Reading a nanobody interface on a DUF7455 domain protein

The surface this nanobody covers combines charged and hydrophobic loop residues, an adjoining strand and a helical face bearing tyrosines and lysines. It belongs to a DUF7455 domain-containing protein from unclassified Caudoviricetes. All complexes here are models, and all outcomes are predicted from them rather than measured.

Target sequence: MEPVVAEPEVEATEERPLSNRLNHSDRCDACGAQAFVWATMPNAKEGLRYCSHHFNKYEAKLREYAIDIVDERYKINLKASASSPD

Starting nanobody, the initial lead: QVQLVESGGGLVQAGGSLRLSCAASGFTFSSNNMYWYRQAPGKEREWVAAILVFVNAEEYADSVKGRFTISRDNAKNTVYLQMNSLKPEDTAVYYCYVRDGGDYWGQGTQVTVSA

A model of the two together, with the target as the first chain:
């Protein structure tokens, strides 16, 4: 007799708009490239911003310390998939 | 309010070394990343190095990697740039920078590397 494991019901019916808080003028705090992630840190006057490269590099430490992470890296994939000019 | 004062620049022959200092005040130094930039005549200001809080890491531009070392002393509210194996192409005004509710730059210190 195999144990029955009930899968948790995913309550993903709520619409969650993709974040759009970062723009082209937001610069990575590690290198100055365009930022796609915003991290809110404890005891920091303002949040830190990261390009995809530096967020990927530091993700484990950032997720450990940050109060909140706003991740807009989806914007990179949208640009890559929209390769045809209109 | 926020003040950044660079020092330690000068004239040095190629292959030589210099240590730049940036004395900081007017913000919580230990909670902020600190940066070095440089600007050569006729060129745009370029990033050189960063020392990153929270992730305990340093980042360098490829052109200086292995020759320059950024460090900080939180007790003295000071960031340093140790520059070794200097080349004529390192000649520039070097600026300390912090982002803390705004963009704050020091006045710069001139580094000149003669052939």
């Amino acid at each position: 007799m195999e144990p029955v494991v009930a899968e948790p019901e995913v309550e993903a019916t709520e619409e969650r708009p993709l974040s759009n808080r970062l723009n082209h003028s937001d610069r990575c705090d590690a290198c100055g490239a365009q930022a796609f992630v915003w991290a809110t840190m404890p005891n920091a006057k303002e949040g830190l911003r990261y390009c995809s490269h530096h967020f990927n590099k530091y993700e484990a430490k950032l997720r450990e310390y940050a109060i909140d992470i706003v991740d807009e890296r989806y914007k990179i994939n949208l640009k890559a998939s929209a390769s045809s000019p209109d | 309010q926020v003040q950044l004062v660079e020092s330690g620049g000068g004239l040095v022959q190629a292959g030589g070394s210099l240590r730049l200092s940036c004395a900081a005040s007017g913000f919580t130094f230990s909670s902020n990343n600190m940066y070095w930039y440089r600007q050569a005549p006729g060129k745009e200001r370029e990033w050189v190095a960063a020392i990153l809080v929270f992730v305990n890491a340093e980042e360098y531009a490829d052109s200086v990697k292995g020759r320059f070392t950024i460090s900080r002393d939180n007790a003295k509210n000071t960031v340093y740039l140790q520059m070794n194996s200097l080349k004529p192409e390192d000649t520039a005004v070097y600026y300390c920078y912090v982002r803390d509710g705004g963009d704050y730059w020091g006045q710069g210190t001139q580094v000149t590397v003669s052939a």

Residues are numbered sequentially along each chain, without an antibody numbering scheme. Every edit is made in the binder, starting from the current lead.

1. What follows from serine 31 to tyrosine, tyrosine 35 to phenylalanine and phenylalanine 54 to leucine? Result: The variant is predicted to bind more weakly and is dropped. Originally, Ser31 grazes target Asn43, Tyr35 hydrogen-bonds to the backbone of target Asp29, and Phe54 rests against target Met41 and Leu48. Phenylalanine lacks tyrosine's hydroxyl, but with no reliable pose the cause stays open.

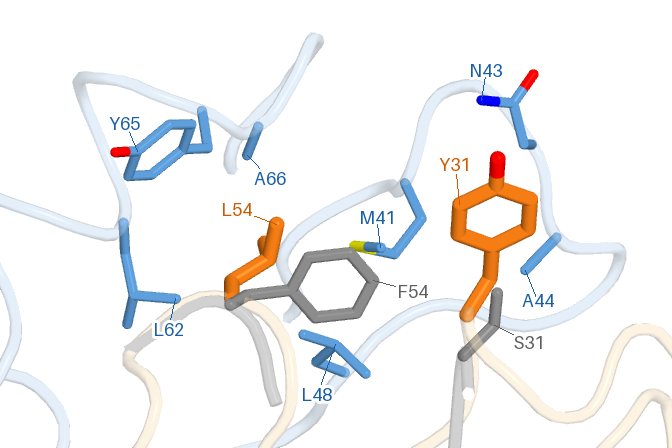
Phenylalanine 54 to leucine and serine 31 to tyrosine near target Met41, Asn43 and Leu48, with old side chains gray, new ones orange and target residues blue. Throughout, dashed lines are the polar contacts of just the one model drawn; the description keeps to bonds found in a majority of the models.

2. How do serine 31 to leucine and alanine 57 to glycine fare? Result: They are predicted to boost binding, and both enter the current lead. In CDR1, Leu31 lies against target Asn43, which serine only grazed. In CDR2, Gly57 gives up most of alanine's contact with target Tyr58. Leucine's added surface may outweigh that loss.

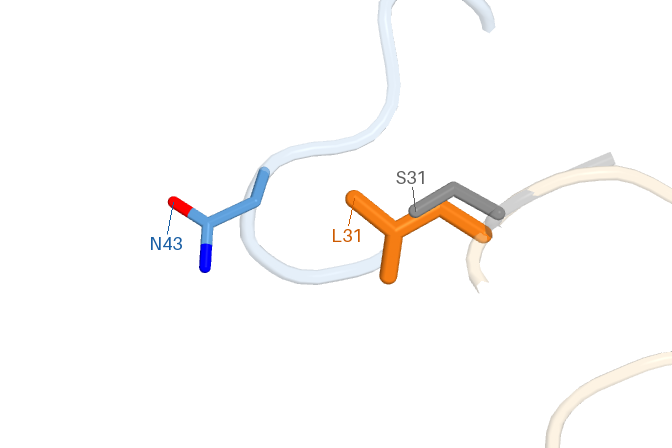
Serine 31 to leucine beside target Asn43.

3. What about glycine 57 to valine with arginine 99 to histidine? Result: The pair is expected to hurt greatly and is discarded. Valine adds bulk near target Tyr58, while histidine replaces the CDR3 arginine that salt-bridges target Asp29 and Glu46. The model finds no convincing placement, so neither edit can be singled out.

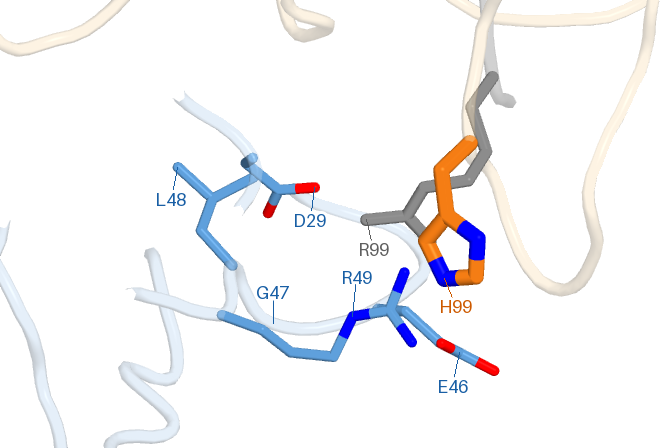
Arginine 99 to histidine near target Asp29, Glu46 and Arg49.

4. What happens with glycine 57 to leucine, glutamate 58 to phenylalanine and glycine 101 to tyrosine? Result: Predicted binding falls sharply, and the current lead stays. Binder Gly57 and Glu58 had skimmed target Tyr58, and the Gly101 backbone had hydrogen-bonded to target Glu46. Larger side chains may crowd these spots, though the new pose is too uncertain to tell.

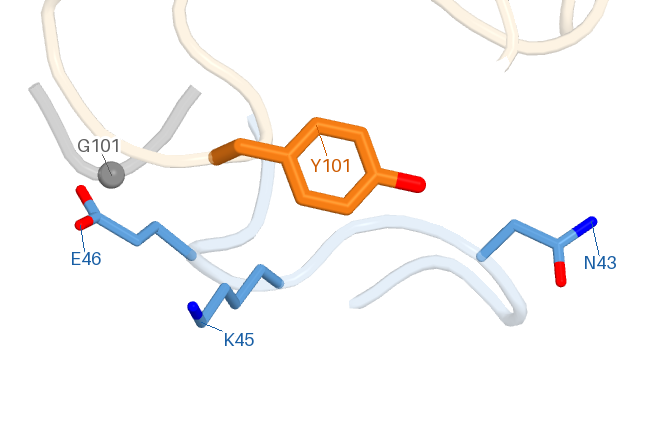
Glycine 101 to tyrosine near target Lys45 and Glu46.

5. Do tyrosine 35 to leucine, phenylalanine 54 to tyrosine and arginine 99 to histidine change the picture? Result: Together they are predicted to boost binding, and all are kept. Leu35 still touches target Asp29, whose hydrogen bond now comes from binder Asn33. Tyr54 retains target Met41 and Leu48, reaches Tyr65 and bonds to the Pro42 backbone. His99 gives up arginine's salt bridges but settles against target Arg49, plausibly relieving repulsion between like charges. Histidine is therefore tolerated in this setting, whatever its role in trial 3.

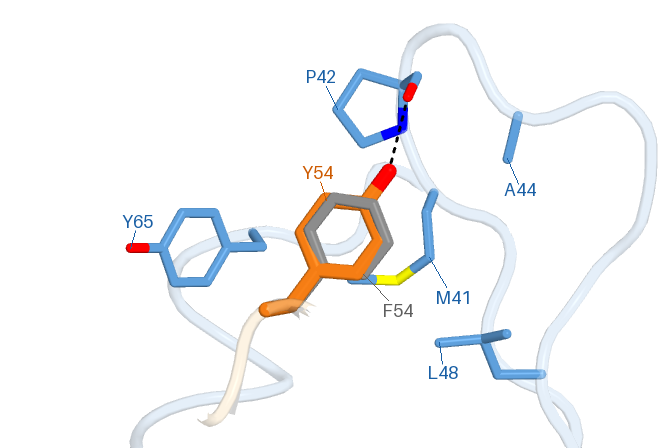
Phenylalanine 54 to tyrosine among target Met41, Pro42, Leu48 and Tyr65.

6. What do leucine 35 to glutamate and histidine 99 to glutamate do? Result: They are predicted to diminish binding greatly and are dropped. Leu35 had touched target Asp29, and His99 target Arg49. Although glutamate might pair with that arginine, both new acids would lie near Asp29. Repulsion is plausible, but no dependable pose emerges.

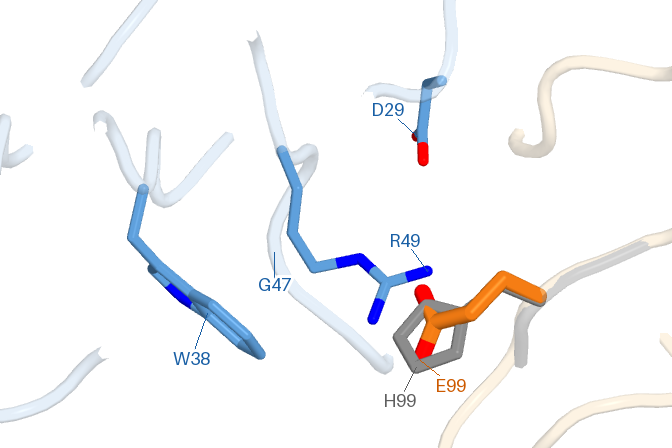
Histidine 99 to glutamate, laid onto the earlier design's pose, near target Asp29 and Arg49.

7. How does the binder take alanine 50 to glutamate, aspartate 100 to tyrosine and glycine 101 to leucine? Result: It is predicted to bind far more weakly, so none is kept. Binder Ala50 had nestled against target Ala30, while Asp100 and Gly101 brushed the target's Lys45–Glu46 stretch. An acid may fit poorly beside Ala30, but the complex is too uncertain to assign blame.

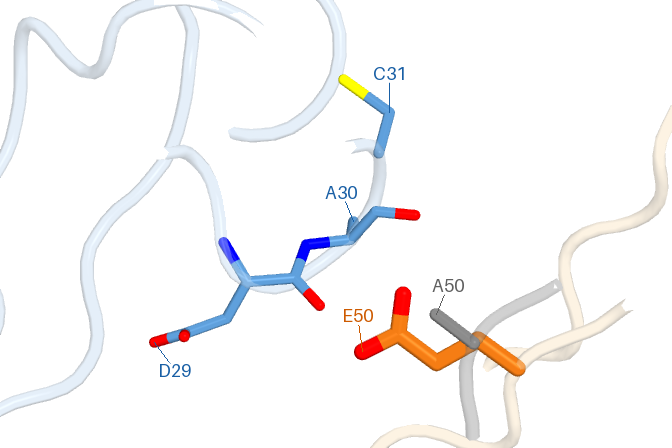
Alanine 50 to glutamate near target Asp29, Ala30 and Cys31.

8. What comes of leucine 35 to isoleucine and aspartate 100 to glutamate? Result: The variant is predicted to bind more tightly and becomes the current lead. Ile35 stays against target Asp29, and the longer Glu100 makes fuller contact with target Lys45. Framework Trp47 gains a hydrogen bond to the target's Asp29 backbone and contact with Gly32, though binder Ala50 leaves target Ala30. A snugger seat on this loop may contribute.

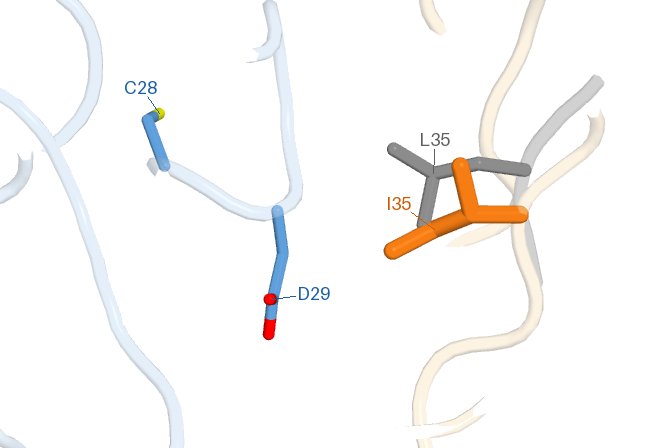
Leucine 35 to isoleucine beside target Cys28 and Asp29.

9. How do leucine 52 to valine and valine 53 to phenylalanine compare? Result: These CDR2 edits are expected to hurt badly and are discarded. Leu52 had spanned target Asp29, Ala30 and Tyr58; the shorter valine reaches only Ala30 and Tyr50. Phe53 loses valine's contact with target Leu48 and finds no lasting replacement, suggesting a poorer fit.

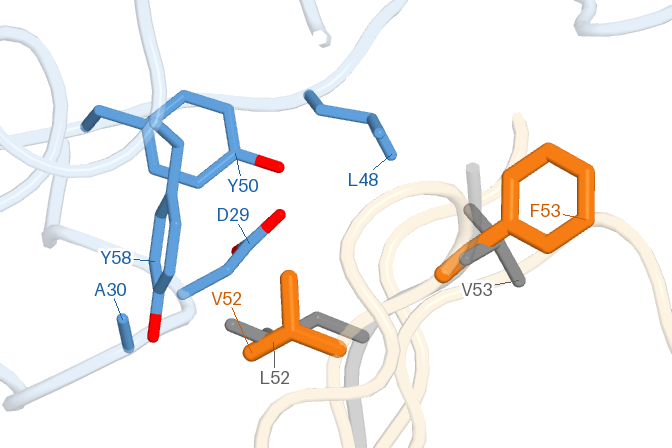
Leucine 52 to valine and valine 53 to phenylalanine near target Ala30, Leu48 and Tyr58.

10. What is the effect of tyrosine 54 to phenylalanine with valine 55 to proline? Result: A large drop in binding is predicted, and the current lead holds. Phe54 shifts from target Leu48 toward Lys61 and Leu62. Pro55 keeps target Tyr58 but loses valine's contacts with Lys61 and Leu62. Proline's constrained backbone may reshape CDR2.

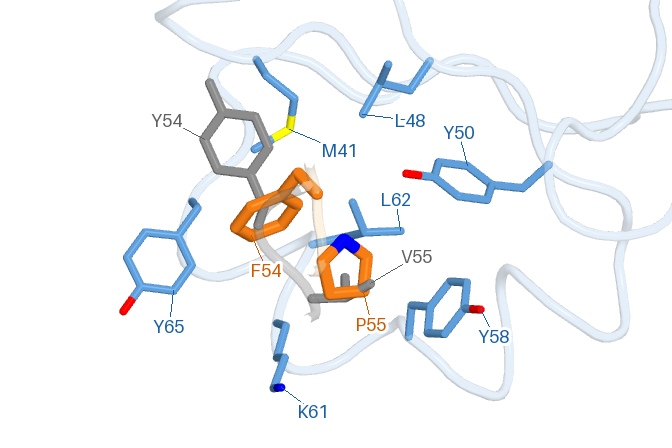
Tyrosine 54 to phenylalanine and valine 55 to proline near target Met41, Tyr58 and Lys61.

11. What about leucine 31 to phenylalanine and tyrosine 54 to serine? Result: They are predicted to diminish binding severely and are dropped. Phe31 adds target Ala44 to its Asn43 contact, but Ser54 merely skims target Met41 and Lys61. Losing the ring that covered target Met41, Leu48 and Tyr65 is the likelier cause.

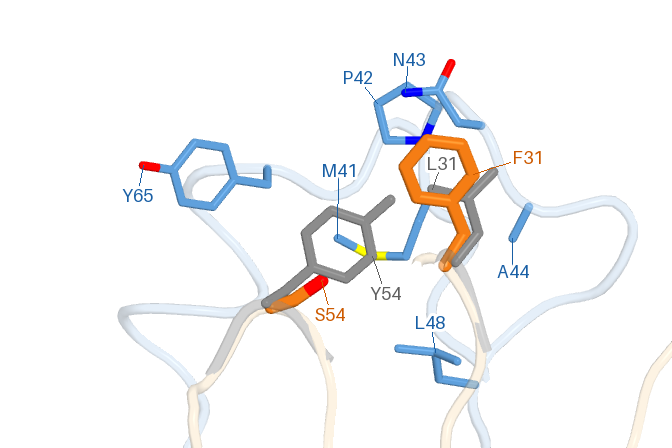
Tyrosine 54 to serine and leucine 31 to phenylalanine near target Met41, Asn43 and Tyr65.

12. How do leucine 52 to phenylalanine and glycine 102 to tyrosine fare? Result: The variant is predicted to bind much more weakly and is set aside. Phe52 keeps leucine's partners, and position 102 stays clear of the target. However, binder Val53 loses target Leu48, and binder Glu59 no longer lies against target Tyr58. The larger ring may displace its neighbours.

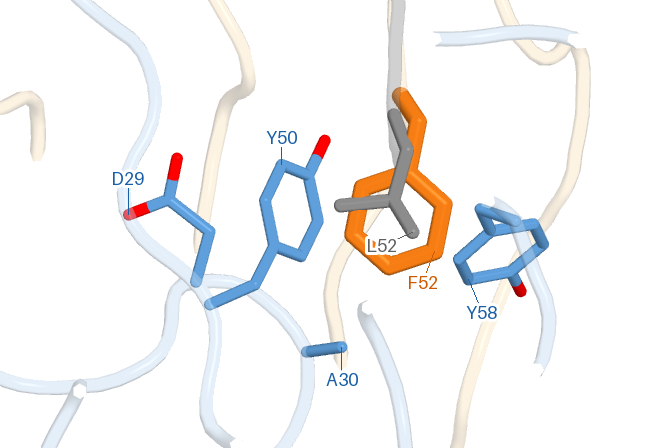
Leucine 52 to phenylalanine among target Asp29, Ala30 and Tyr58.

13. What follows from glutamate 59 to arginine and glycine 101 to leucine? Result: The pair is expected to hurt and is not kept. Glu59 had salt-bridged target Lys57 and hydrogen-bonded to Tyr58. Arg59 bonds to target His54 and the Ala30 backbone instead, but puts positive charge beside Lys57, a likely penalty. Leu101 loses glycine's faint contact with target Glu46.

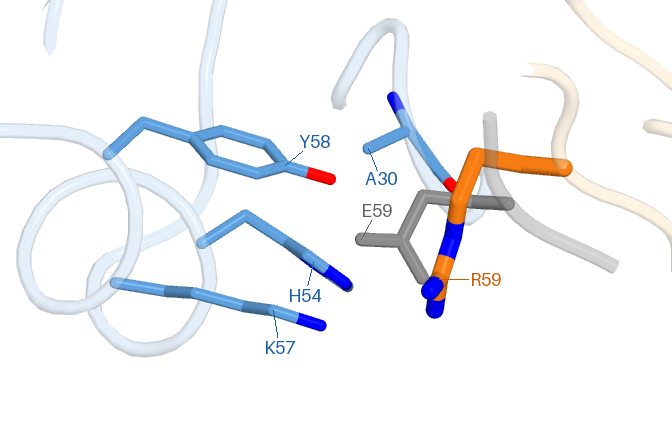
Glutamate 59 to arginine near target His54, Lys57 and Tyr58.

14. What happens with asparagine 33 to glutamine and leucine 52 to phenylalanine? Result: Predicted binding weakens greatly, leaving the current lead in place. Gln33 keeps the hydrogen bond to target Asp29 and adds one to Tyr50, but Phe52 loses Asp29. Binder Val53 and Glu59 slip as in trial 12, casting suspicion on the shared phenylalanine.

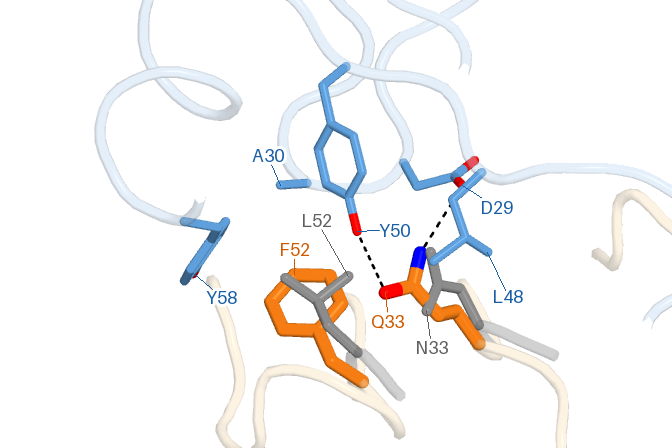
Leucine 52 to phenylalanine and asparagine 33 to glutamine near target Asp29, Tyr50 and Tyr58.

15. What do leucine 31 to histidine and valine 53 to tryptophan bring? Result: They are predicted to diminish binding and are dropped. Trp53 extends beyond target Leu48 to Met41, Ala44 and Tyr65, while His31 loosens the contact with target Asn43. Binder Glu59 again eases off target Tyr58. With gains and losses mixed, the contacts do not settle the cause.

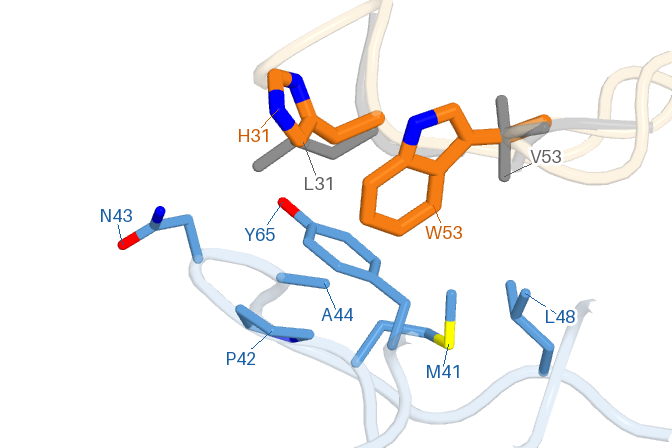
Valine 53 to tryptophan and leucine 31 to histidine near target Met41, Asn43 and Leu48.

16. How do valine 53 to alanine, tyrosine 97 to glutamate and glycine 101 to threonine perform? Result: They are expected to hurt substantially and are discarded. Ala53 falls short of target Leu48, Glu97 loses tyrosine's hydrogen bond to target Arg49, and Thr101 drifts from target Glu46. These losses probably add up.

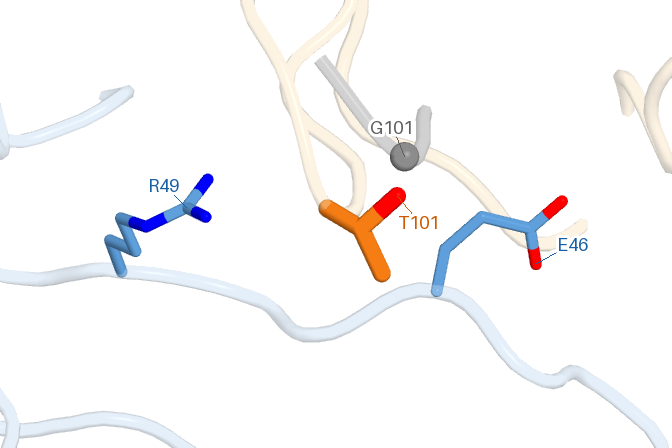
Glycine 101 to threonine near target Glu46 and Arg49.

17. What comes of tyrosine 54 to proline, valine 55 to proline and tyrosine 97 to tryptophan? Result: The variant is predicted to bind far more weakly and is dropped. Pro54 loses target Leu48, Pro55 loses target Leu62, and Trp97 only brushes target Arg49 and Asp29, without tyrosine's hydrogen bond. Adjacent prolines may hold CDR2 in an unsuitable shape.

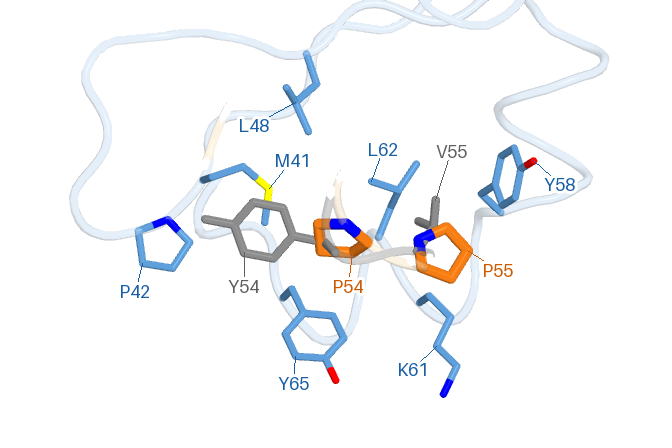
Tyrosine 54 to proline and valine 55 to proline near target Leu48, Tyr58 and Leu62.

The best design comes from trial 8. It carries the new residues Leu31, Ile35, Tyr54, Gly57, His99 and Glu100, has a confidently modelled interface, and is predicted to bind far more tightly than the start.

Final sequence: QVQLVESGGGLVQAGGSLRLSCAASGFTFSLNNMIWYRQAPGKEREWVAAILVYVNGEEYADSVKGRFTISRDNAKNTVYLQMNSLKPEDTAVYYCYVHEGGDYWGQGTQVTVSA

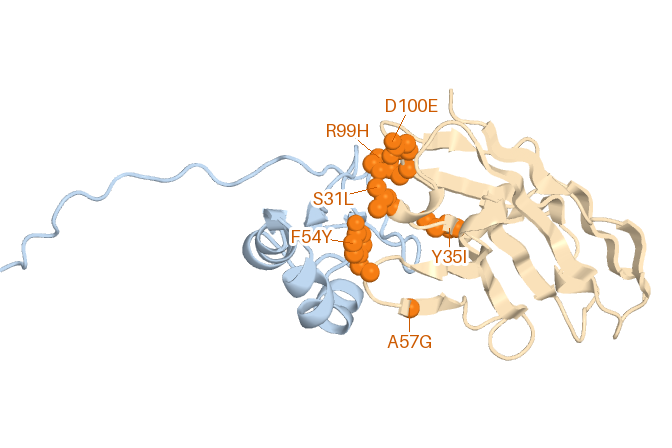
The final complex, with target pale blue, binder pale orange and side chains that differ from the start as orange spheres.

The predictions favor a closely fitted CDR2, although edits came in groups and individual preferences remain inferences. Leu52 spans target Asp29, Ala30 and Tyr58, and Val53 meets target Leu48. Aromatic Tyr54 covers target Met41, Leu48 and Tyr65, while Val55 sits on the target's helix at Tyr58, Lys61 and Leu62. Position 57 does best small, and position 59 acidic, opposite target Lys57.

Around target Asp29, the models favor uncharged partners: hydrogen bonds from Asn33 and Trp47, with aliphatic Ile35 alongside. Leu31 suits target Asn43, Tyr97 and His99 meet target Arg49, and Glu100 reaches target Lys45. They disfavor designs with acids near target Asp29 and Ala30, positive charge facing target Lys57, resized side chains at binder positions 52 and 53, serine at 54, proline at 54 or 55, or added bulk at 57 or 101.